User: How can a small binder grip a helical surface where greasy side chains lie among charged ones? The target is a polymerase beta nucleotidyltransferase domain-containing protein from Candidatus Aerophobetes.

Target sequence: MERPSLNIYDREKRQSRMPIRKELKRYDLQFVREKLSPFFTKSRVILAYLFGSQVKGEIGPMSDIDIAVLWNKDEKEKLKKSLLLQSQIKERLCAEYIEVGSLNDQTLSFCYNVIKDGICIFGKEKDRVEYETSILNEYLDFSYLAEEYNRAFSQAIRKEK

Starting 65-residue minibinder: MSKAARLRRVAQRAIVVSVVMSRYLDRVANGEADGDEEEARDVSEFFSEQFREVFDTYVEVRAEP

Here is the predicted structure of the unmutated complex.
């Protein structure tokens, strides 16, 4: 089915079958893990996190399900596979507002926030603790370097020689 | 980087390992870490290795002029 045009869709009344509001409101971690694990296993995802409004418990009619996946370093088609997962999960859950992104392609700050605020829904615990330790250490190193850079810049602006 | 700053970074890394370890143990306590006994040993070895690295780094930094 081709997507309706944005102008037509935006001007018409919102459909009463907005992406499975009942299911979104009643999502629990066990349901998500059970329904999505086969897709992550088949695609060879290492870790998957649920984040965004679903994690914060702020569920409304337009709430997104945000999923971040970690691919093997050698995976060459991360974007393509992430988009395929997104389509498969949308179909499996009969949901329109699902986004799947690759942690491998995100900024360090994004990955830090996913680890900090999100919930790991797939993967081996060994892989999770290794990944989270690595990202947290990198984030601290980045923050330290950013502070040193800002301090040096502020000092250079103030100094007149 | 100053020696004092490097010692502070060693302390920060110890905090990171402790946070990740505590979150793992909380998941175990809540029945959310469903790995078998072998995975639990692997995770425990990972944390042991991380703390060893922290302390080895401390010794190296302390010994510098």
């Amino acid at each position: 089915m081709e997507r309706p045009s944005l102008n037509i869709y935006d001007r018409e009344k919102r459909q009463s079958r907005m992406p499975i509001r009942k299911e979104l409101k009643r999502y629990d971690l066990q349901f998500v893990r059970e329904k999505l694990s086969p897709f992550f296993t088949k695609s060879r995802v290492i870790l998957a996190y649920l984040f965004g409004s679903q994690v914060k418990g702020e569920i409304g009619p337009m709430s997104d399900i945000d999923i971040a996946v970690l691919w093997n370093k050698d995976e060459k088609e991360k974007l393509k596979k992430s988009l395929l997962l997104q389509s498969q999960i949308k179909e499996r859950l009969c949901a329109e507002y699902i986004e799947v992104g690759s942690l491998n392609d995100q900024t360090l700050s994004f990955c830090y926030n996913v680890i900090k605020d999100g919930i790991c829904i797939f993967g081996k615990e060994k892989d999770r603790v290794e990944y989270e330790t690595s990202i947290l250490n990198e984030y601290l190193d980045f923050s330290y370097l950013a502070e040193e850079y800002n301090r040096a810049f502020s000092q250079a602006i103030r100094k007149e020689k | 980087m100053s020696k004092a700053a490097r010692l502070r970074r060693v302390a920060q890394r110890a905090i990171v390992v402790s946070v990740v370890m505590s979150r793992y143990l909380d998941r175990v306590a809540n029945g959310e870490a469903d790995g078998d006994e072998e995975e639990a040993r692997d995770v425990s070895e990972f944390f042991s290795e991380q703390f060893r690295e922290v302390f080895d780094t401390y010794v190296e930094v302390r010994a510098e002029p």

Reply: It has to cover nonpolar groups while leaving charges paired or in water. The target presents V129, L136 and L140 among E125, K126, R128, E132 and D141, and the binder meets them mainly with two helices. All structures and outcomes here are computed, not measured.

User: Would D to S at binder position 36 help or hurt the interaction?

Reply: Help, by prediction, so this becomes the current lead. Neither side chain at this loop position keeps in touch with the target. Elsewhere, binder R27 now rests against target R128, and binder D42 replaces V43 against target K126. Serine may let the loop settle differently, an indirect effect.

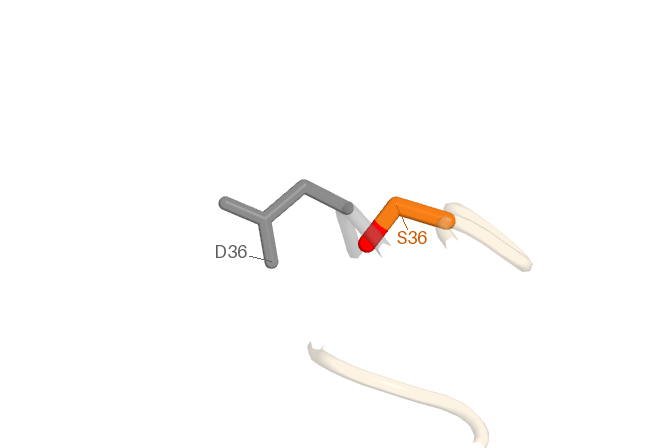
D to S at position 36, with the old binder overlaid on the new pose and no target residue near enough to draw; close-ups show old side chains gray, new ones orange and target residues blue. Only one of the repeated predictions is pictured each time, with dashes for its possible hydrogen bonds; the description keeps to bonds found in a majority of the models.

User: Evaluate I to L at position 15 against the current lead.

Reply: It probably matches the lead in the predictions. Neither isomer at this first-helix position makes a lasting target contact, so moving the branch seems immaterial.

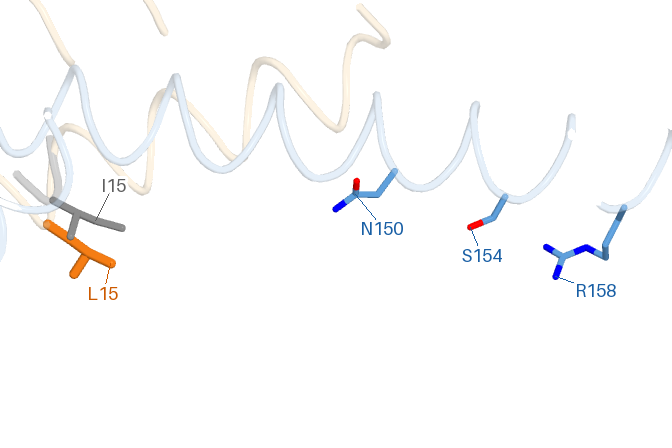
I to L at position 15, with target N150, S154 and R158.

User: Is the variant with I to V at position 15 a stronger or weaker binder?

Reply: Neither, it is predicted to be about on par. Valine is a carbon shorter, but isoleucine has no persistent target contact to lose.

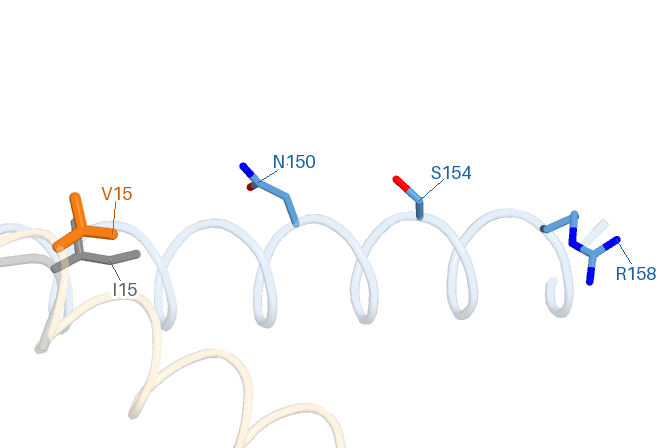
I to V at position 15, with target N150, S154 and R158.

User: Could V to H at position 20 boost binding?

Reply: No, predicted binding falls sharply. In the first helix, valine sits against target V129 and T133. With histidine, the binder cannot be placed reliably, so its contacts are unknown. A larger, polar ring plausibly fits poorly in this snug, largely nonpolar spot.

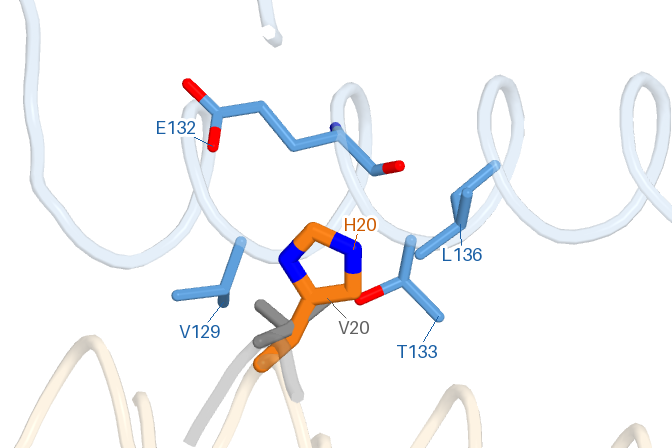
V to H at position 20, with target V129, E132, T133 and L136.

User: Say whether D to L at position 42 hurts or helps.

Reply: Neither, as modelled. Both side chains reach from the second helix to target K126. Leucine can lie along lysine's hydrocarbon stem, and the negative charge appears dispensable.

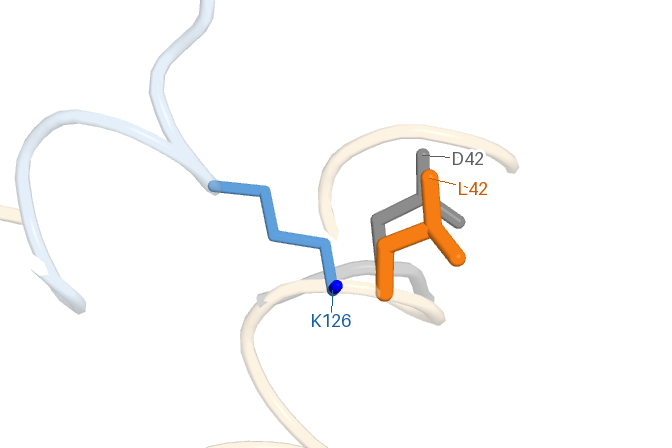
D to L at position 42, with target K126.

User: Is E to A at position 32 harmful or helpful?

Reply: Neither, the prediction suggests. The loop glutamate only grazes target R33, and alanine only grazes target E125, so little seems to be at stake.

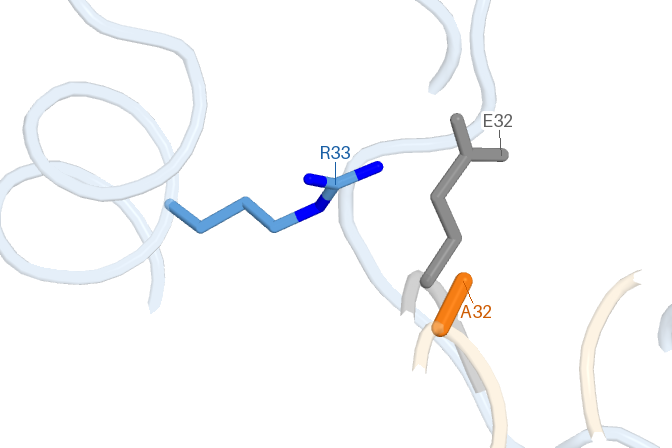
E to A at position 32, with target R33.

User: Would Q to Y at position 12 help or hurt?

Reply: Neither, really, in the model. Glutamine in the first helix just brushes target L140, while tyrosine lies firmly against it. An aromatic ring suits leucine, yet the fuller contact brings no clear gain.

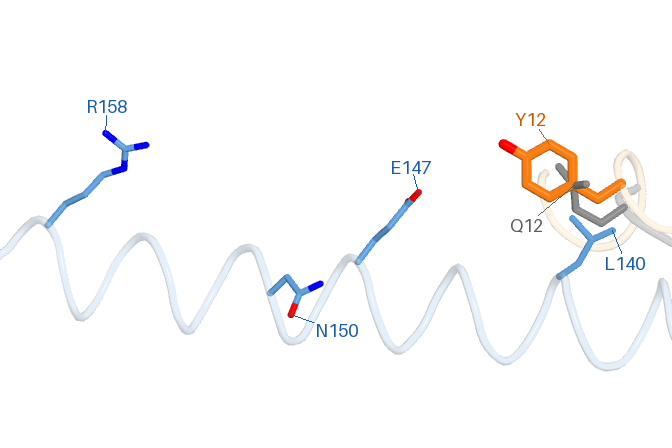
Q to Y at position 12, with target L140, E147, N150 and R158.

User: How does V to A at position 16 compare with the current lead?

Reply: It is expected to match it. Valine in the first helix touches target T133, L136, N137 and L140, and alanine keeps only L136 and N137. Binder V19, V20 and Y24 meanwhile pick up target L136, E132 and V129 respectively, which may compensate.

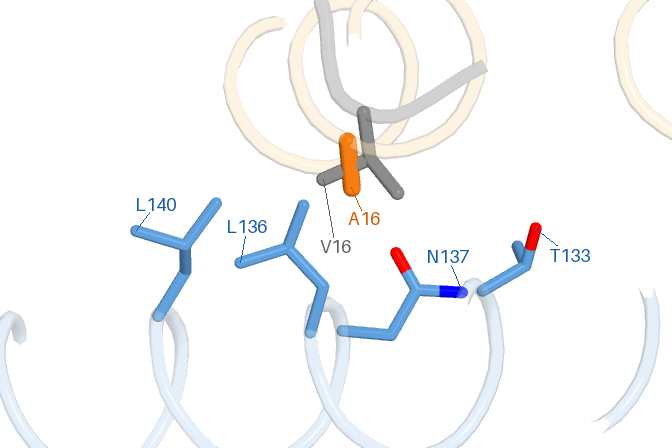
V to A at position 16, with target T133, L136, N137 and L140.

User: Does Y to P at position 24 make a stronger or weaker binder?

Reply: Much weaker, by prediction. Tyrosine leans on target E125, whereas proline merely skims E125, R128 and V129. The binder moves, and its A33 leaves target E125. Proline lacks the backbone hydrogen that a helix needs, so distortion of the first helix may add to the loss of the ring.

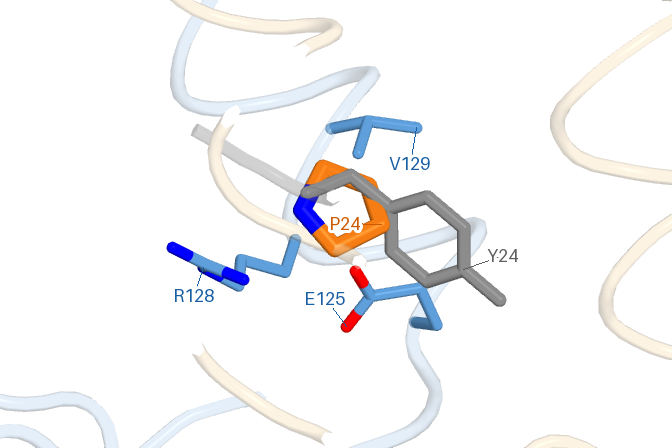
Y to P at position 24, with target E125, R128 and V129.

User: Could F to V at position 46 boost binding?

Reply: No, computed binding stays about level. Phenylalanine in the second helix covers target V129, E130 and T133, and valine retains the first two. Binder Q50 now touches and hydrogen-bonds to T133, perhaps making up for the missing ring.

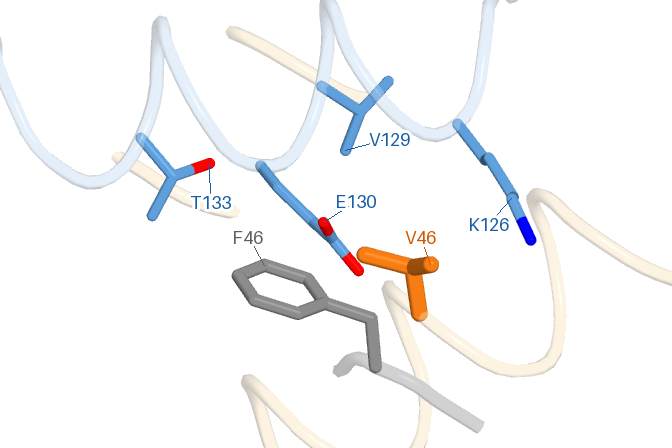
F to V at position 46, with target K126, V129, E130 and T133.

User: Say whether A to I at position 40 hurts or helps.

Reply: Neither, as predicted. Both residues at this second-helix position stay off the target. Binder R23 loses its salt bridge to target E132 and binder R9 rests against target D141, with no evident net effect.

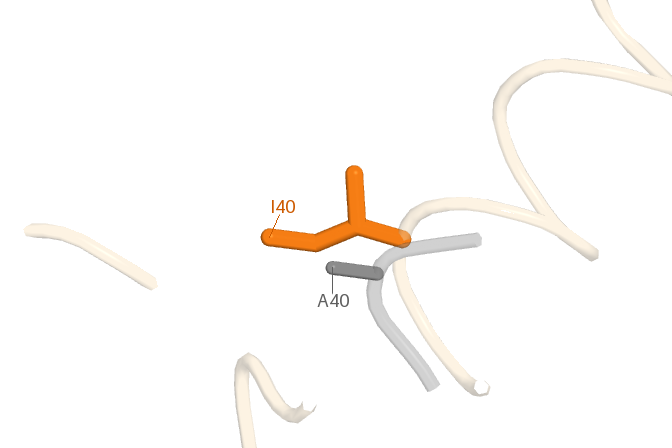
A to I at position 40, with no target residue near enough to draw.

User: Is I to Q at position 15 harmful or helpful?

Reply: Neither, going by the model. Glutamine, like isoleucine, forms no durable target contact, which probably explains why this position accepts both polar and greasy residues.

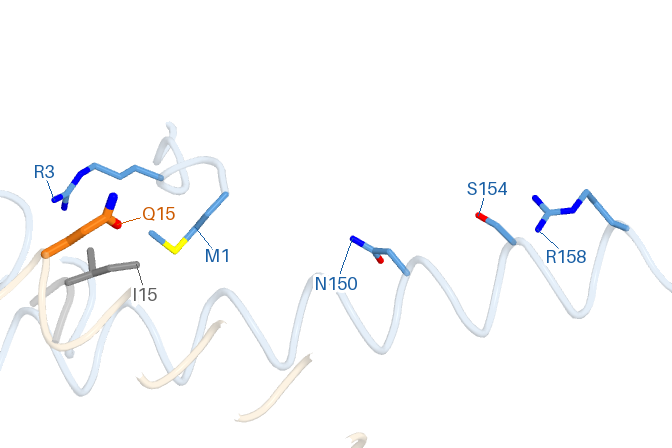
I to Q at position 15, with target M1, R3, N150, S154 and R158.

User: Would R to D at position 27 help or hurt?

Reply: Neither, really, is the prediction. Arginine in the first helix forms a salt bridge with target E125, but lies against target R128 and near target R33, both positive like itself. Aspartate bridges to R128 instead, as the binder repositions and its R23 loses target E132. This mixed patch seems to offer either charge a partner.

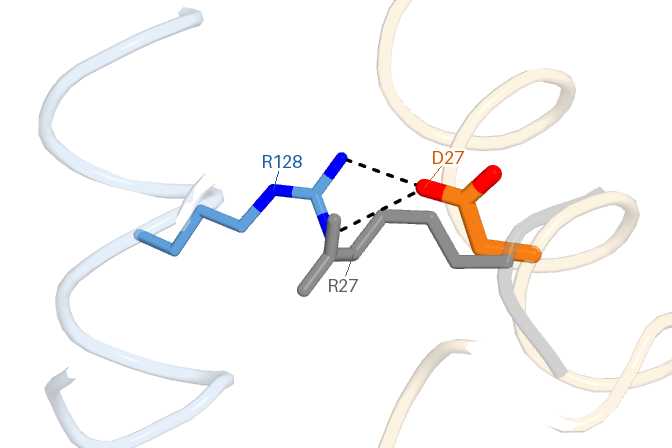
R to D at position 27, with the old binder overlaid on the new pose and target R128 drawn.

User: Evaluate R to H at position 27 against the current lead.

Reply: It is predicted to underperform the lead. Histidine touches and hydrogen-bonds to target E125, but gives up arginine's salt bridge and its contact with target R128. Arginine and aspartate each form an ion pair here, which the mostly neutral histidine presumably cannot replace.

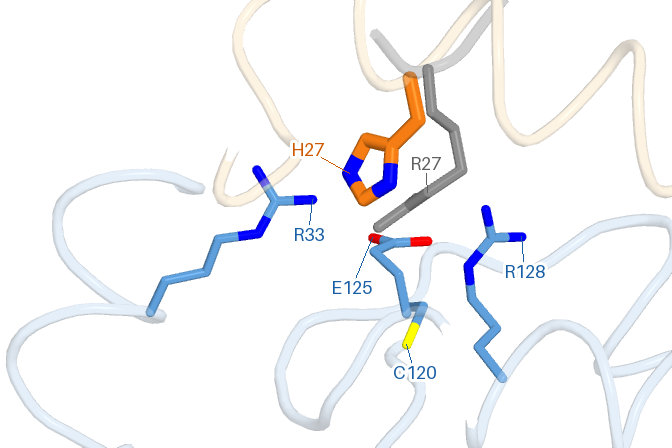
R to H at position 27, with target R33, C120, E125 and R128.

User: Is the variant with A to I at position 11 stronger or weaker?

Reply: Stronger, by prediction, and it becomes the current lead, keeping S36. Neither residue at this first-helix position holds on to the target, but the binder resettles. Its R8 meets target Y144, its Q12 lies against L140 and hydrogen-bonds to D141, and its R27 moves clear of target R33. The benefit probably comes through this new seating.

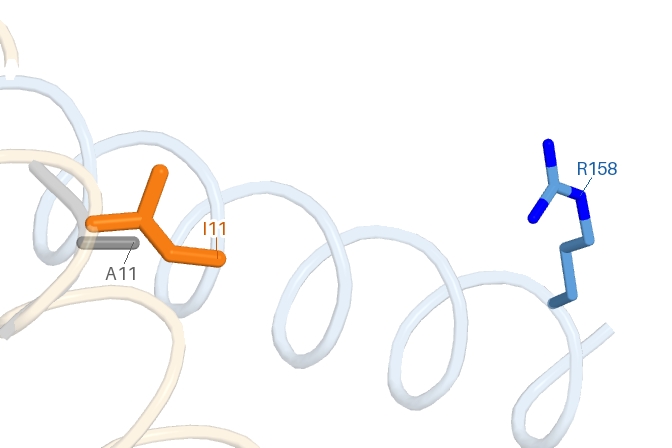
A to I at position 11, with target R158.

User: Could D to F at position 42 boost binding?

Reply: No, it likely reduces binding in the model. Phenylalanine touches target K126 just as aspartate does, but the first helix loses its contacts from R8 to target Y144 and R13 to N137, plus the hydrogen bond from Q12 to D141. New contacts from binder M1, V16 and V20 apparently fall short. Since leucine is tolerated in the earlier lead, ring bulk is a likelier cause than lost charge.

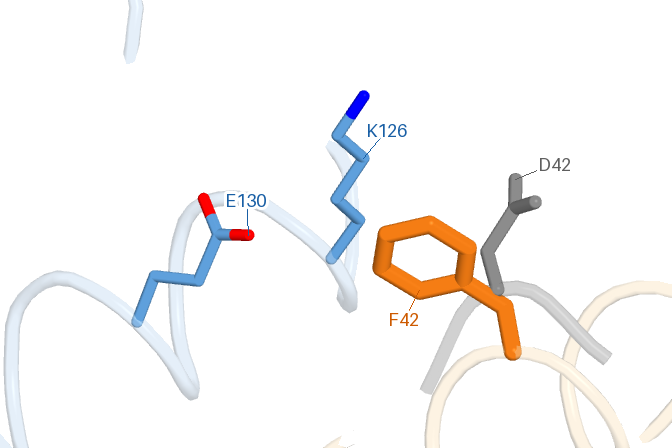
D to F at position 42, with target K126 and E130.

User: Which design comes out best, and what does this target want from a binder?

Reply: The best carries D to S at position 36 and A to I at position 11. It is predicted to bind better than the start, with a confidently modelled interface.

Final sequence: MSKAARLRRVIQRAIVVSVVMSRYLDRVANGEADGSEEEARDVSEFFSEQFREVFDTYVEVRAEP

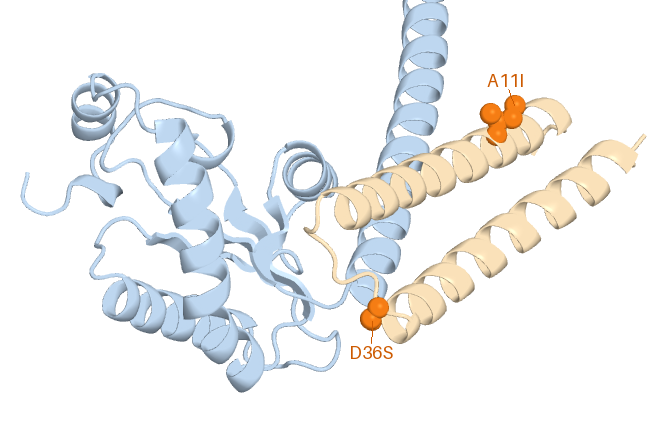
The final complex, with the target pale blue, the binder pale orange and the substituted side chains as orange spheres.

The predictions favor a nonpolar center over target V129, T133 and L136, supplied by binder V16, V20, V43, F46 and F47. Position 20 appears to need a compact hydrophobic side chain, while 16 tolerates alanine and 46 valine.

At one edge, they favor keeping binder Y24 against target E125, with a charged residue at 27 pairing with target E125 or R128. At the other, the best design sets binder R9, Q12 and R13 around target D141, and binder R8 against target Y144, though the arginines there are untested by substitution.

Binder positions 15, 32 and 40 accept the changes tried, and both gains arise at positions without lasting target contacts, so residues that may adjust the binder's seating deserve attention. The predictions argue against histidine at 20 or 27, proline at 24 and phenylalanine at 42.